The target is a phospholipase from Corynebacterium, possibly a single domain of it: MIYSLETRDMPGYGNWCGPGHSGPGAPINTLDSLCQKHDKCYGSRGYFACSCDRELVQGIRKNRGKFNGVGENAMALAIATYFNSALCNPLA

The starting design was a 75-residue minibinder: NPEEYLFKEAKKFKKEIRERSKKQGLSRPEEDFKLFLDVAEYAMEYLEKQGKSEEEAEKILERVLERLKKLIKEN

Structure prediction before any mutation:
Amino acid sequence: MIYSLETRDMPGYGNWCGPGHSGPGAPINTLDSLCQKHDKCYGSRGYFACSCDRELVQGIRKNRGKFNGVGENAMALAIATYFNSALCNPLA
Amino acid sequence: NPEEYLFKEAKKFKKEIRERSKKQGLSRPEEDFKLFLDVAEYAMEYLEKQGKSEEEAEKILERVLERLKKLIKEN
């Protein structure tokens, strides 16, 4: 609760990628839309749900051809690398 | 060596984020996620200035991030 207000000043990517980046607003590109889906997945299944993290990584891999430019591709790499082995809740 | 330089900088970013989050109460996953995004942004700007192609820069970044991931798992 208090955390999300404080983290909104932190650097992130787009409207949905990173701490404090949970909208409102439409995703700015394909990668941001995957982050939005992930944020909503956590809202539905619980924070740190392993299934949500797995779906984000799979979505990034599946959509590699749709990422535009160096920035989007670099952020996609960073996000996939982080979530591929992040600690998560295996019961969700 | 750009990879070694970037990994050294990534360790500094980690230290700074850990110190700042003590005041803000960030969870460790949020700290680490932010760290990866910050490192990627910094690295691509640096490697572009070094004259690396996009493909070369992404390969170097991937190696830096994998090393950072291993460092975090040990901490």

The site combined a largely nonpolar helical face, running from target V70 to S85, with loops carrying M10, P11, G18, P19 and F48. Binder helix 2 lay across both, with its F33 among target G18, P19, I79, Y82 and F83. Helix 3 followed the helical face, setting binder L61 and L65 against target L77 and its neighbors. All structures here were computed, so every effect on binding is a prediction and none is a measurement.

## Trial 1

With S21->A, Y42->H and E58->L in the binder, predicted affinity increased, and this variant became the working design. Binder E58 had only grazed target N73 and L77, whereas L58 settled against N73 and A74. Replacing a charge with leucine beside a nonpolar surface plausibly helped. Positions 21 and 42 stayed off the target, although their contribution could not be separated.

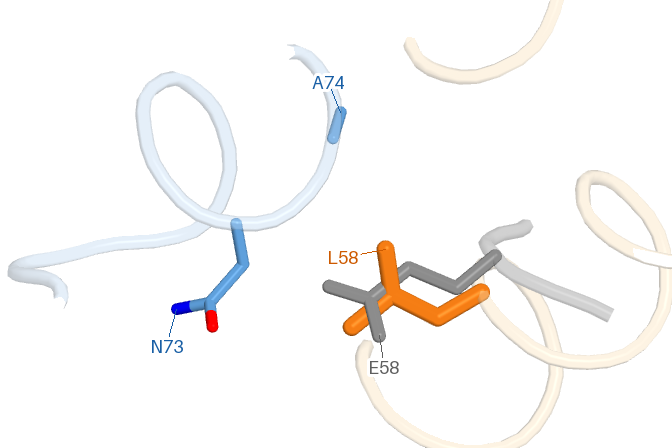
E58->L near target N73 and A74, with the old side chain in gray, the new one in orange and target residues in blue. Throughout, dashed lines are the polar contacts of just the one model drawn; the text goes by what most predictions agree on, which may be fewer bonds.

## Trial 2

E54->Y, L61->Y and E62->W caused a large decrease in predicted affinity, and the working design was kept. The original side chains had rested against target V70, A74 and L77. The variant could not be placed reliably, leaving no new contacts to interpret. The bulky rings may have crowded helix 3 away from the target.

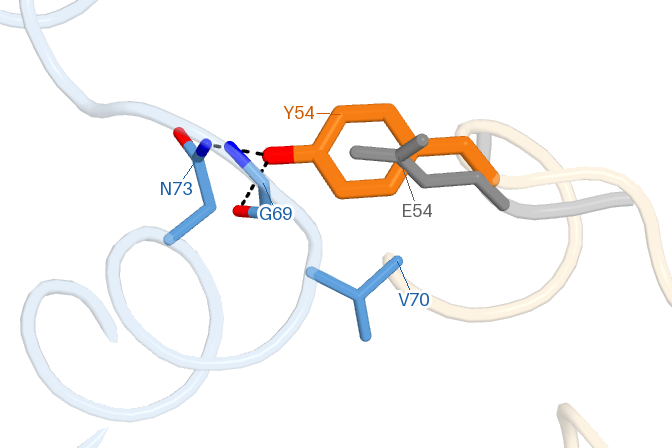
E54->Y beside target G69, V70 and N73.

## Trial 3

F33->I left predicted affinity about the same and was not adopted. Isoleucine kept target P19, Y82 and F83 but lost C17, G18 and I79. Meanwhile binder L37 reached I79, F36 reached A78 and P29 reached F48. These gains may have compensated, suggesting that this hydrophobic hollow did not strictly need an aromatic ring.

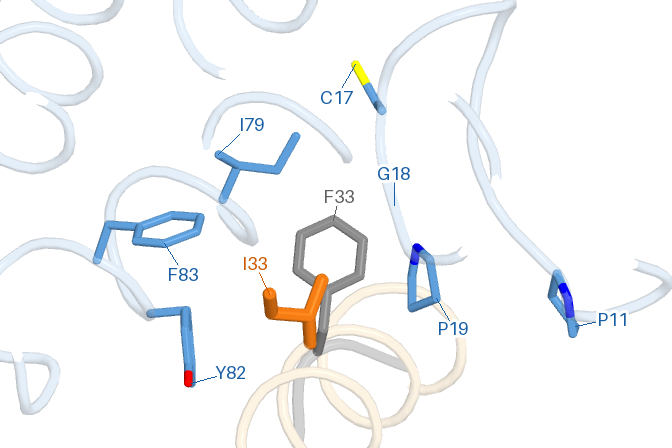
F33->I among target P11, C17, G18, P19, I79, Y82 and F83.

## Trial 4

Predicted affinity hardly moved with E41->Q, so E41 stayed. Glutamate and glutamine both just brushed target M75. The two are similar in size, and the charge seemed to matter little at so marginal a contact.

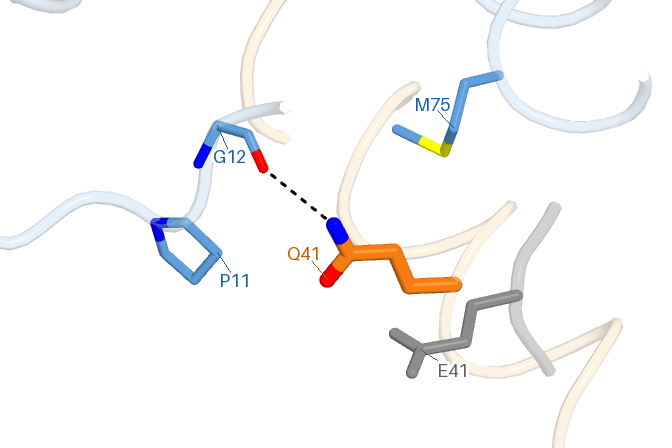
E41->Q near target P11, G12 and M75.

## Trial 5

L37->I, L58->Q and E66->R together decreased predicted affinity and were dropped. Binder I37 kept target M75 but exchanged G12 for I79. Q58 kept N73 and exchanged A74 for L77, while R66 lost the glutamate's faint contact with T81. Returning a polar group to position 58 may have cost more than a new hydrogen bond from binder E54 to target N73 repaid, though no change was isolated.

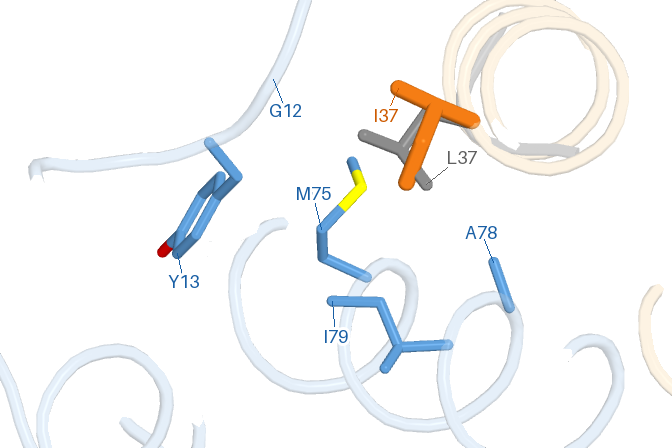
L37->I with target G12, Y13, M75, A78 and I79.

## Trial 6

The combination of Q24->A, A40->K and K59->R made no appreciable difference to predicted affinity and was set aside. Lysine turned the light contact of binder A40 with target A74, M75 and A78 into fuller packing, presumably through its hydrocarbon stem. However, binder M44 lost target V70, and A24 gave up glancing contacts with Y3 and M10. Position 59 remained off the interface.

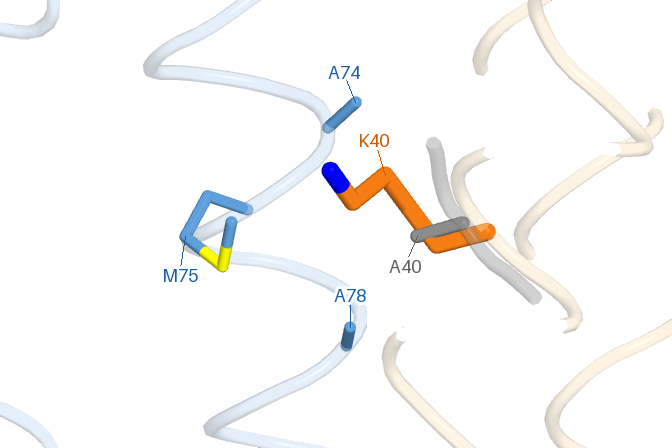
A40->K beside target A74, M75 and A78.

## Trial 7

After A40->M, L61->Q and L65->A, predicted affinity decreased, and none was retained. Binder M40 met target A78, but Q61 only skimmed V70, A74 and L77, where leucine had sat firmly against the latter pair. A65 kept T81 and lost L77 and A78. Making one leucine polar and shortening the other probably left this nonpolar face poorly covered.

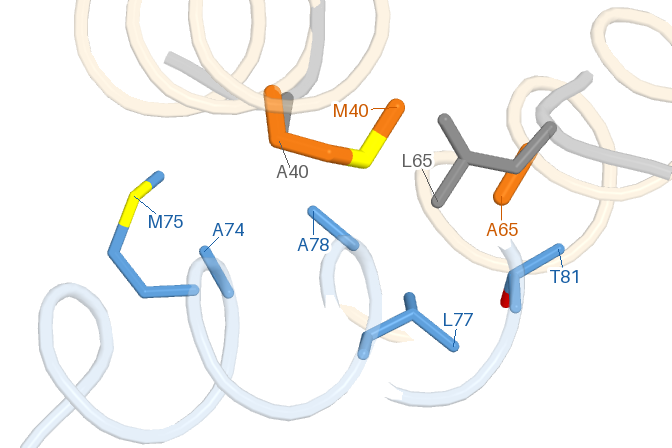
L65->A and A40->M with target A74, M75, L77, A78 and T81.

## Trial 8

E41->W, E54->R and L65->R brought a steep decrease in predicted affinity and were discarded. The old residues had lain by target M75, by V70, and across L77, A78 and T81, respectively. No dependable binding arrangement emerged for the variant. Burying arginine's charge in place of binder L65 was a plausible liability, but the other changes could also have contributed.

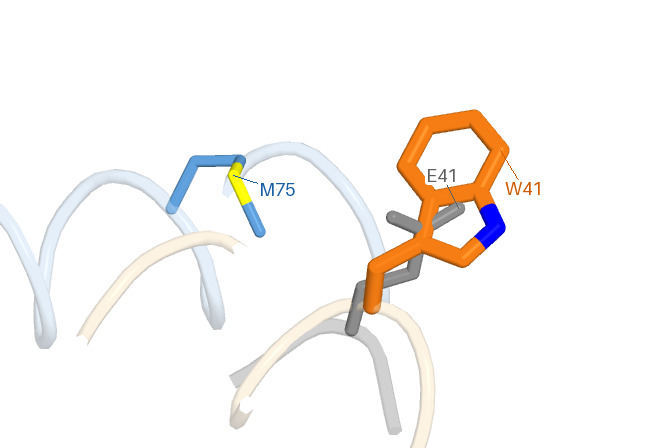
E41->W near target M75, with the variant overlaid on the earlier design's pose.

## Trial 9

Predicted affinity decreased sharply with P29->L, F36->W and L61->F, leaving the working design in place. Binder P29 had made a backbone hydrogen bond to target Y82, whereas L29 lay against Y47, F48 and Y82 without it. W36 kept T81 and Y82, and F61 added A78 to A74 and L77. The contacts did not explain so large a decrease, though the missing bond or strain from larger rings may have played a part.

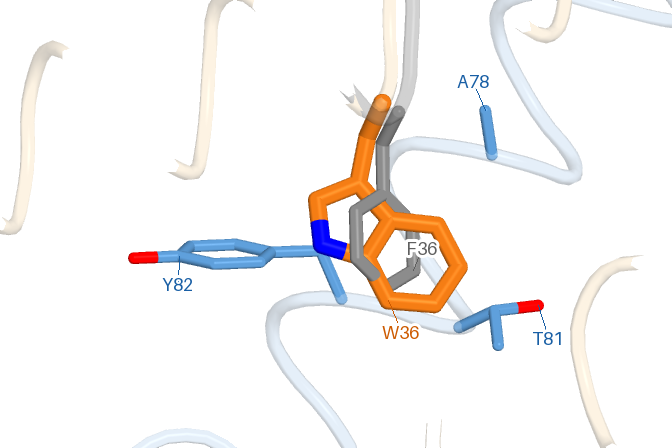
F36->W against target A78, T81 and Y82.

## Trial 10

A40->M alone left predicted affinity essentially unchanged and was not kept. Methionine lay more fully against target A74, M75 and A78 than alanine had, but binder M44 lost V70, as it had beside K40. Extra length here seemed to redistribute packing without a net benefit. The result also pointed toward the leucine changes as the likelier cause of the decrease in trial 7.

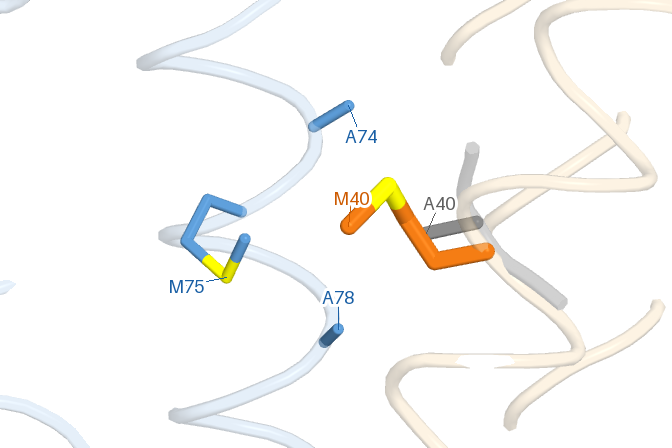
A40->M beside target A74, M75 and A78.

## Trial 11

For E30->M, F33->H and A40->L, the outcome was a large decrease in predicted affinity, and the set was dropped. Binder M30 added target M10 to its P19 contact, and L40 pressed against A74, M75 and A78. H33 retained P19 and Y82 and gained M10, but lost C17, G18, I79 and F83. Since isoleucine had been tolerated at 33 and longer residues at 40, histidine's polarity in a hydrophobic hollow was the leading suspect.

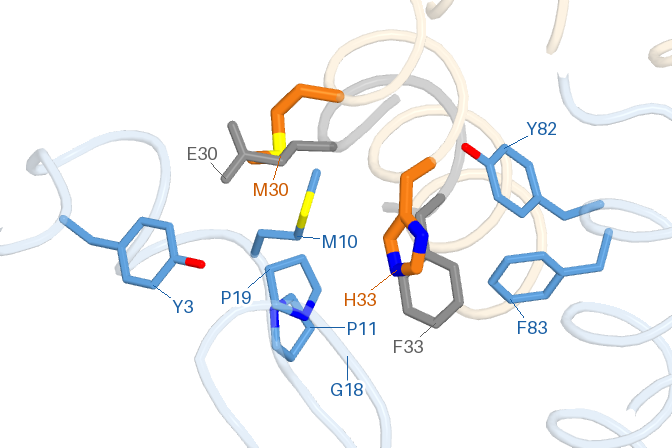
F33->H and E30->M among target Y3, M10, P11, G18, P19, Y82 and F83.

## Trial 12

K34->A increased predicted affinity and joined the working design. Alanine kept the lysine's contacts with target M10 and P11 and added P19. Binder helix 1 also engaged: I17 met target P11, and R20 met M10 and hydrogen-bonded to the backbone of D9. Removing a long, charged side chain apparently let the binder settle against this loop, outweighing the loss of binder D32's contact with Y82 and F33's with C17 and P19.

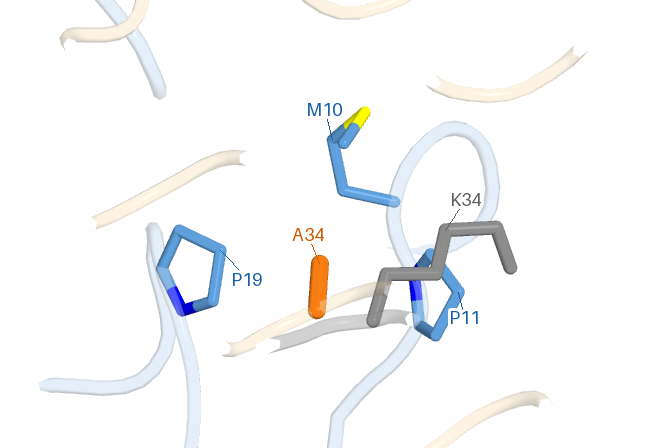
K34->A next to target M10, P11 and P19.

## Trial 13

With I72->L, predicted affinity held roughly steady, and I72 was retained. Neither residue made lasting contact with the target, so this exchange of similar hydrophobic side chains had little evident way to affect the interface.

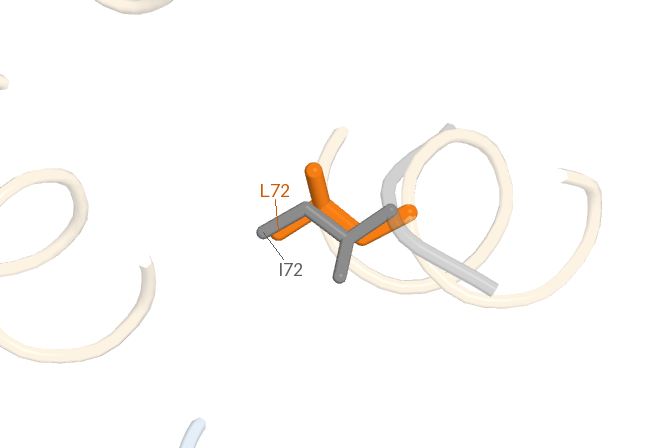
I72->L, with no target residue close enough to be drawn.

## Trial 14

E31->G, D38->E and E54->D produced an increase in predicted affinity, and all were carried forward. Binder position 31 stayed off the target, 38 remained against target P11, and 54 remained against V70. Binder L58 gained V70, while L37 lost M75. The shorter aspartate may have made room for L58, but these modest shifts did not clearly explain the gain or assign it to one change.

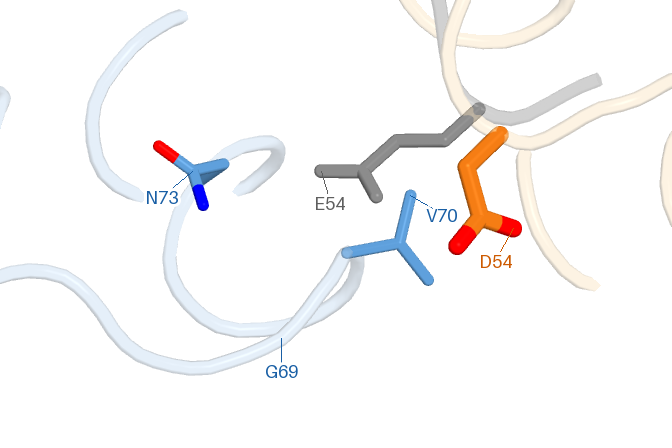
E54->D beside target G69, V70 and N73.

## Trial 15

Predicted affinity decreased with F33->Y, A34->R and E38->K, so the working design stood. Binder Y33 hydrogen-bonded to the backbone of target G18 and gained P19, but lost I79. R34 kept alanine's contacts and added hydrogen bonds to the backbones of T7 and P19, while K38 stayed against P11. The new bonds may not have repaid the cost of stripping water from polar groups, consistent with alanine's earlier advantage over lysine at 34.

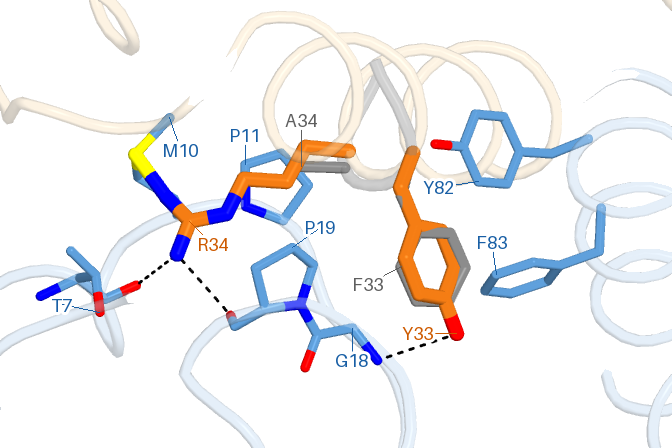
F33->Y and A34->R among target T7, M10, P11, G18, P19, Y82 and F83.

## Trial 16

Q24->K, D32->N and F36->A decreased predicted affinity and were not adopted. Binder Q24 had by now formed hydrogen bonds to the backbones of target E6 and T7. Lysine kept the E6 bond, lost the T7 bond and made a salt bridge with D9. N32 sat closer against Y82, but A36 only brushed A78 and Y82, where phenylalanine had covered T81 and Y82. Losing that ring probably mattered most, since a salt bridge near solvent often contributes little.

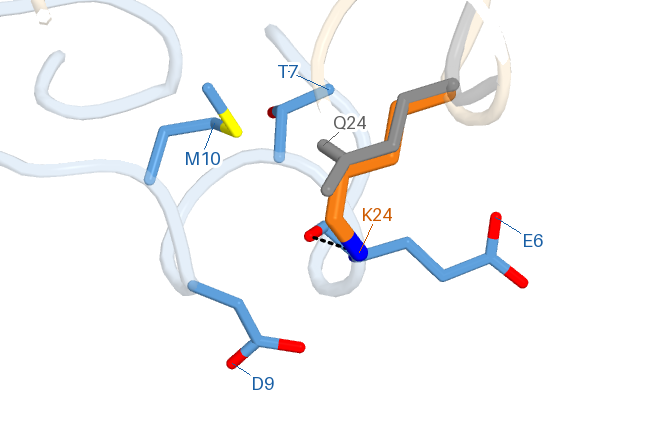
Q24->K near target E6, T7, D9 and M10.

## Trial 17

L37->W, E38->V and M44->K led to a large decrease in predicted affinity and were dropped. Binder W37 traded target I79 for P11, Y13 and M75, and hydrogen-bonded to the backbone of G12, which leucine had also touched. V38 stayed against P11, while K44 kept V70 but exchanged A74 for G71. Binder R20 lost its bond to the D9 backbone. Tryptophan may have displaced the loop contacts, and lysine probably suited the nonpolar patch less well than methionine.

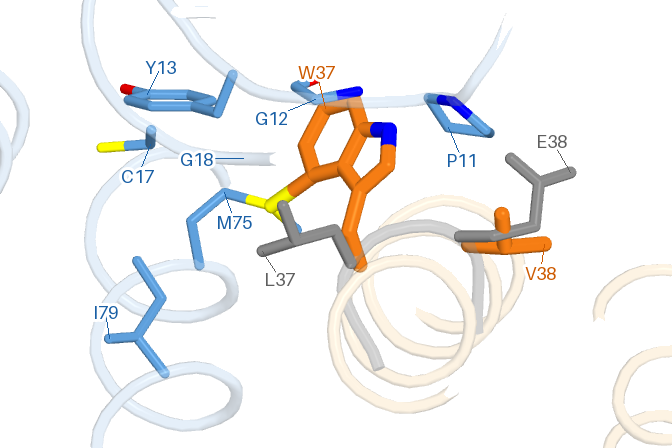
L37->W and E38->V among target P11, G12, Y13, C17, G18, M75 and I79.

## The final design and what the predictions favored

The best design came from trial 14 and carried S21->A, E31->G, K34->A, D38->E, Y42->H, E54->D and E58->L. Its predicted affinity was far higher than that of the start, and its interface was modeled with confidence.

Final sequence: NPEEYLFKEAKKFKKEIRERAKKQGLSRPEGDFALFLEVAEHAMEYLEKQGKSDEEALKILERVLERLKKLIKEN

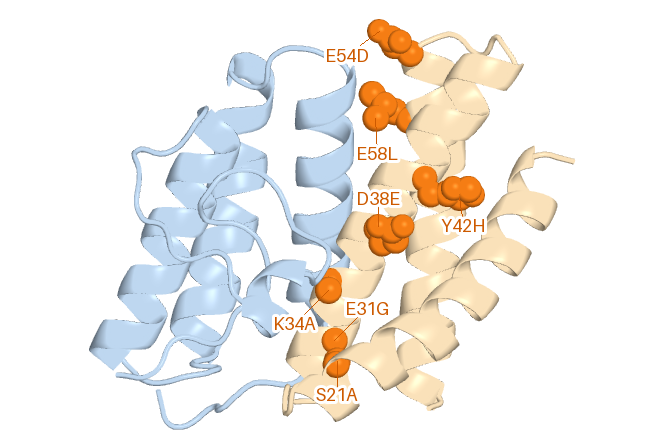
The whole final complex, with the target in pale blue, the binder in pale orange and side chains that differ from the start as orange spheres.

Along the target's helical face, the predictions favored medium-sized hydrophobic side chains. Binder M44 and L58 covered target V70 and A74, L61 and L65 covered A74, L77, A78 and T81, and F36 lay over T81 and Y82. Binder F33 occupied the hollow by target G18, I79, Y82 and F83, where isoleucine was also tolerated, and L37 bridged G12 and I79.

At the target's M10, P11 and P19, the predictions favored a small residue at binder position 34, the only gain traced to a single change. Polar groups belonged around the rim, where binder R20 and Q24 bonded to the backbones of target D9, E6 and T7, and the backbone of P29 bonded to Y82. Short acidic D54 was compatible with the edge at target V70, while longer side chains at binder position 40 offered no predicted benefit.

The predictions argued against polar or charged residues at binder positions 33, 44, 58, 61 and 65, long basic residues at 34, alanine at 36 or 65, and larger rings at 36, 37, 54 or 61. Most of these warnings came from combined changes and remained inferences. Overall, the modeled target favored close nonpolar fit, and extra bulk or added hydrogen bonds did not by themselves increase predicted affinity.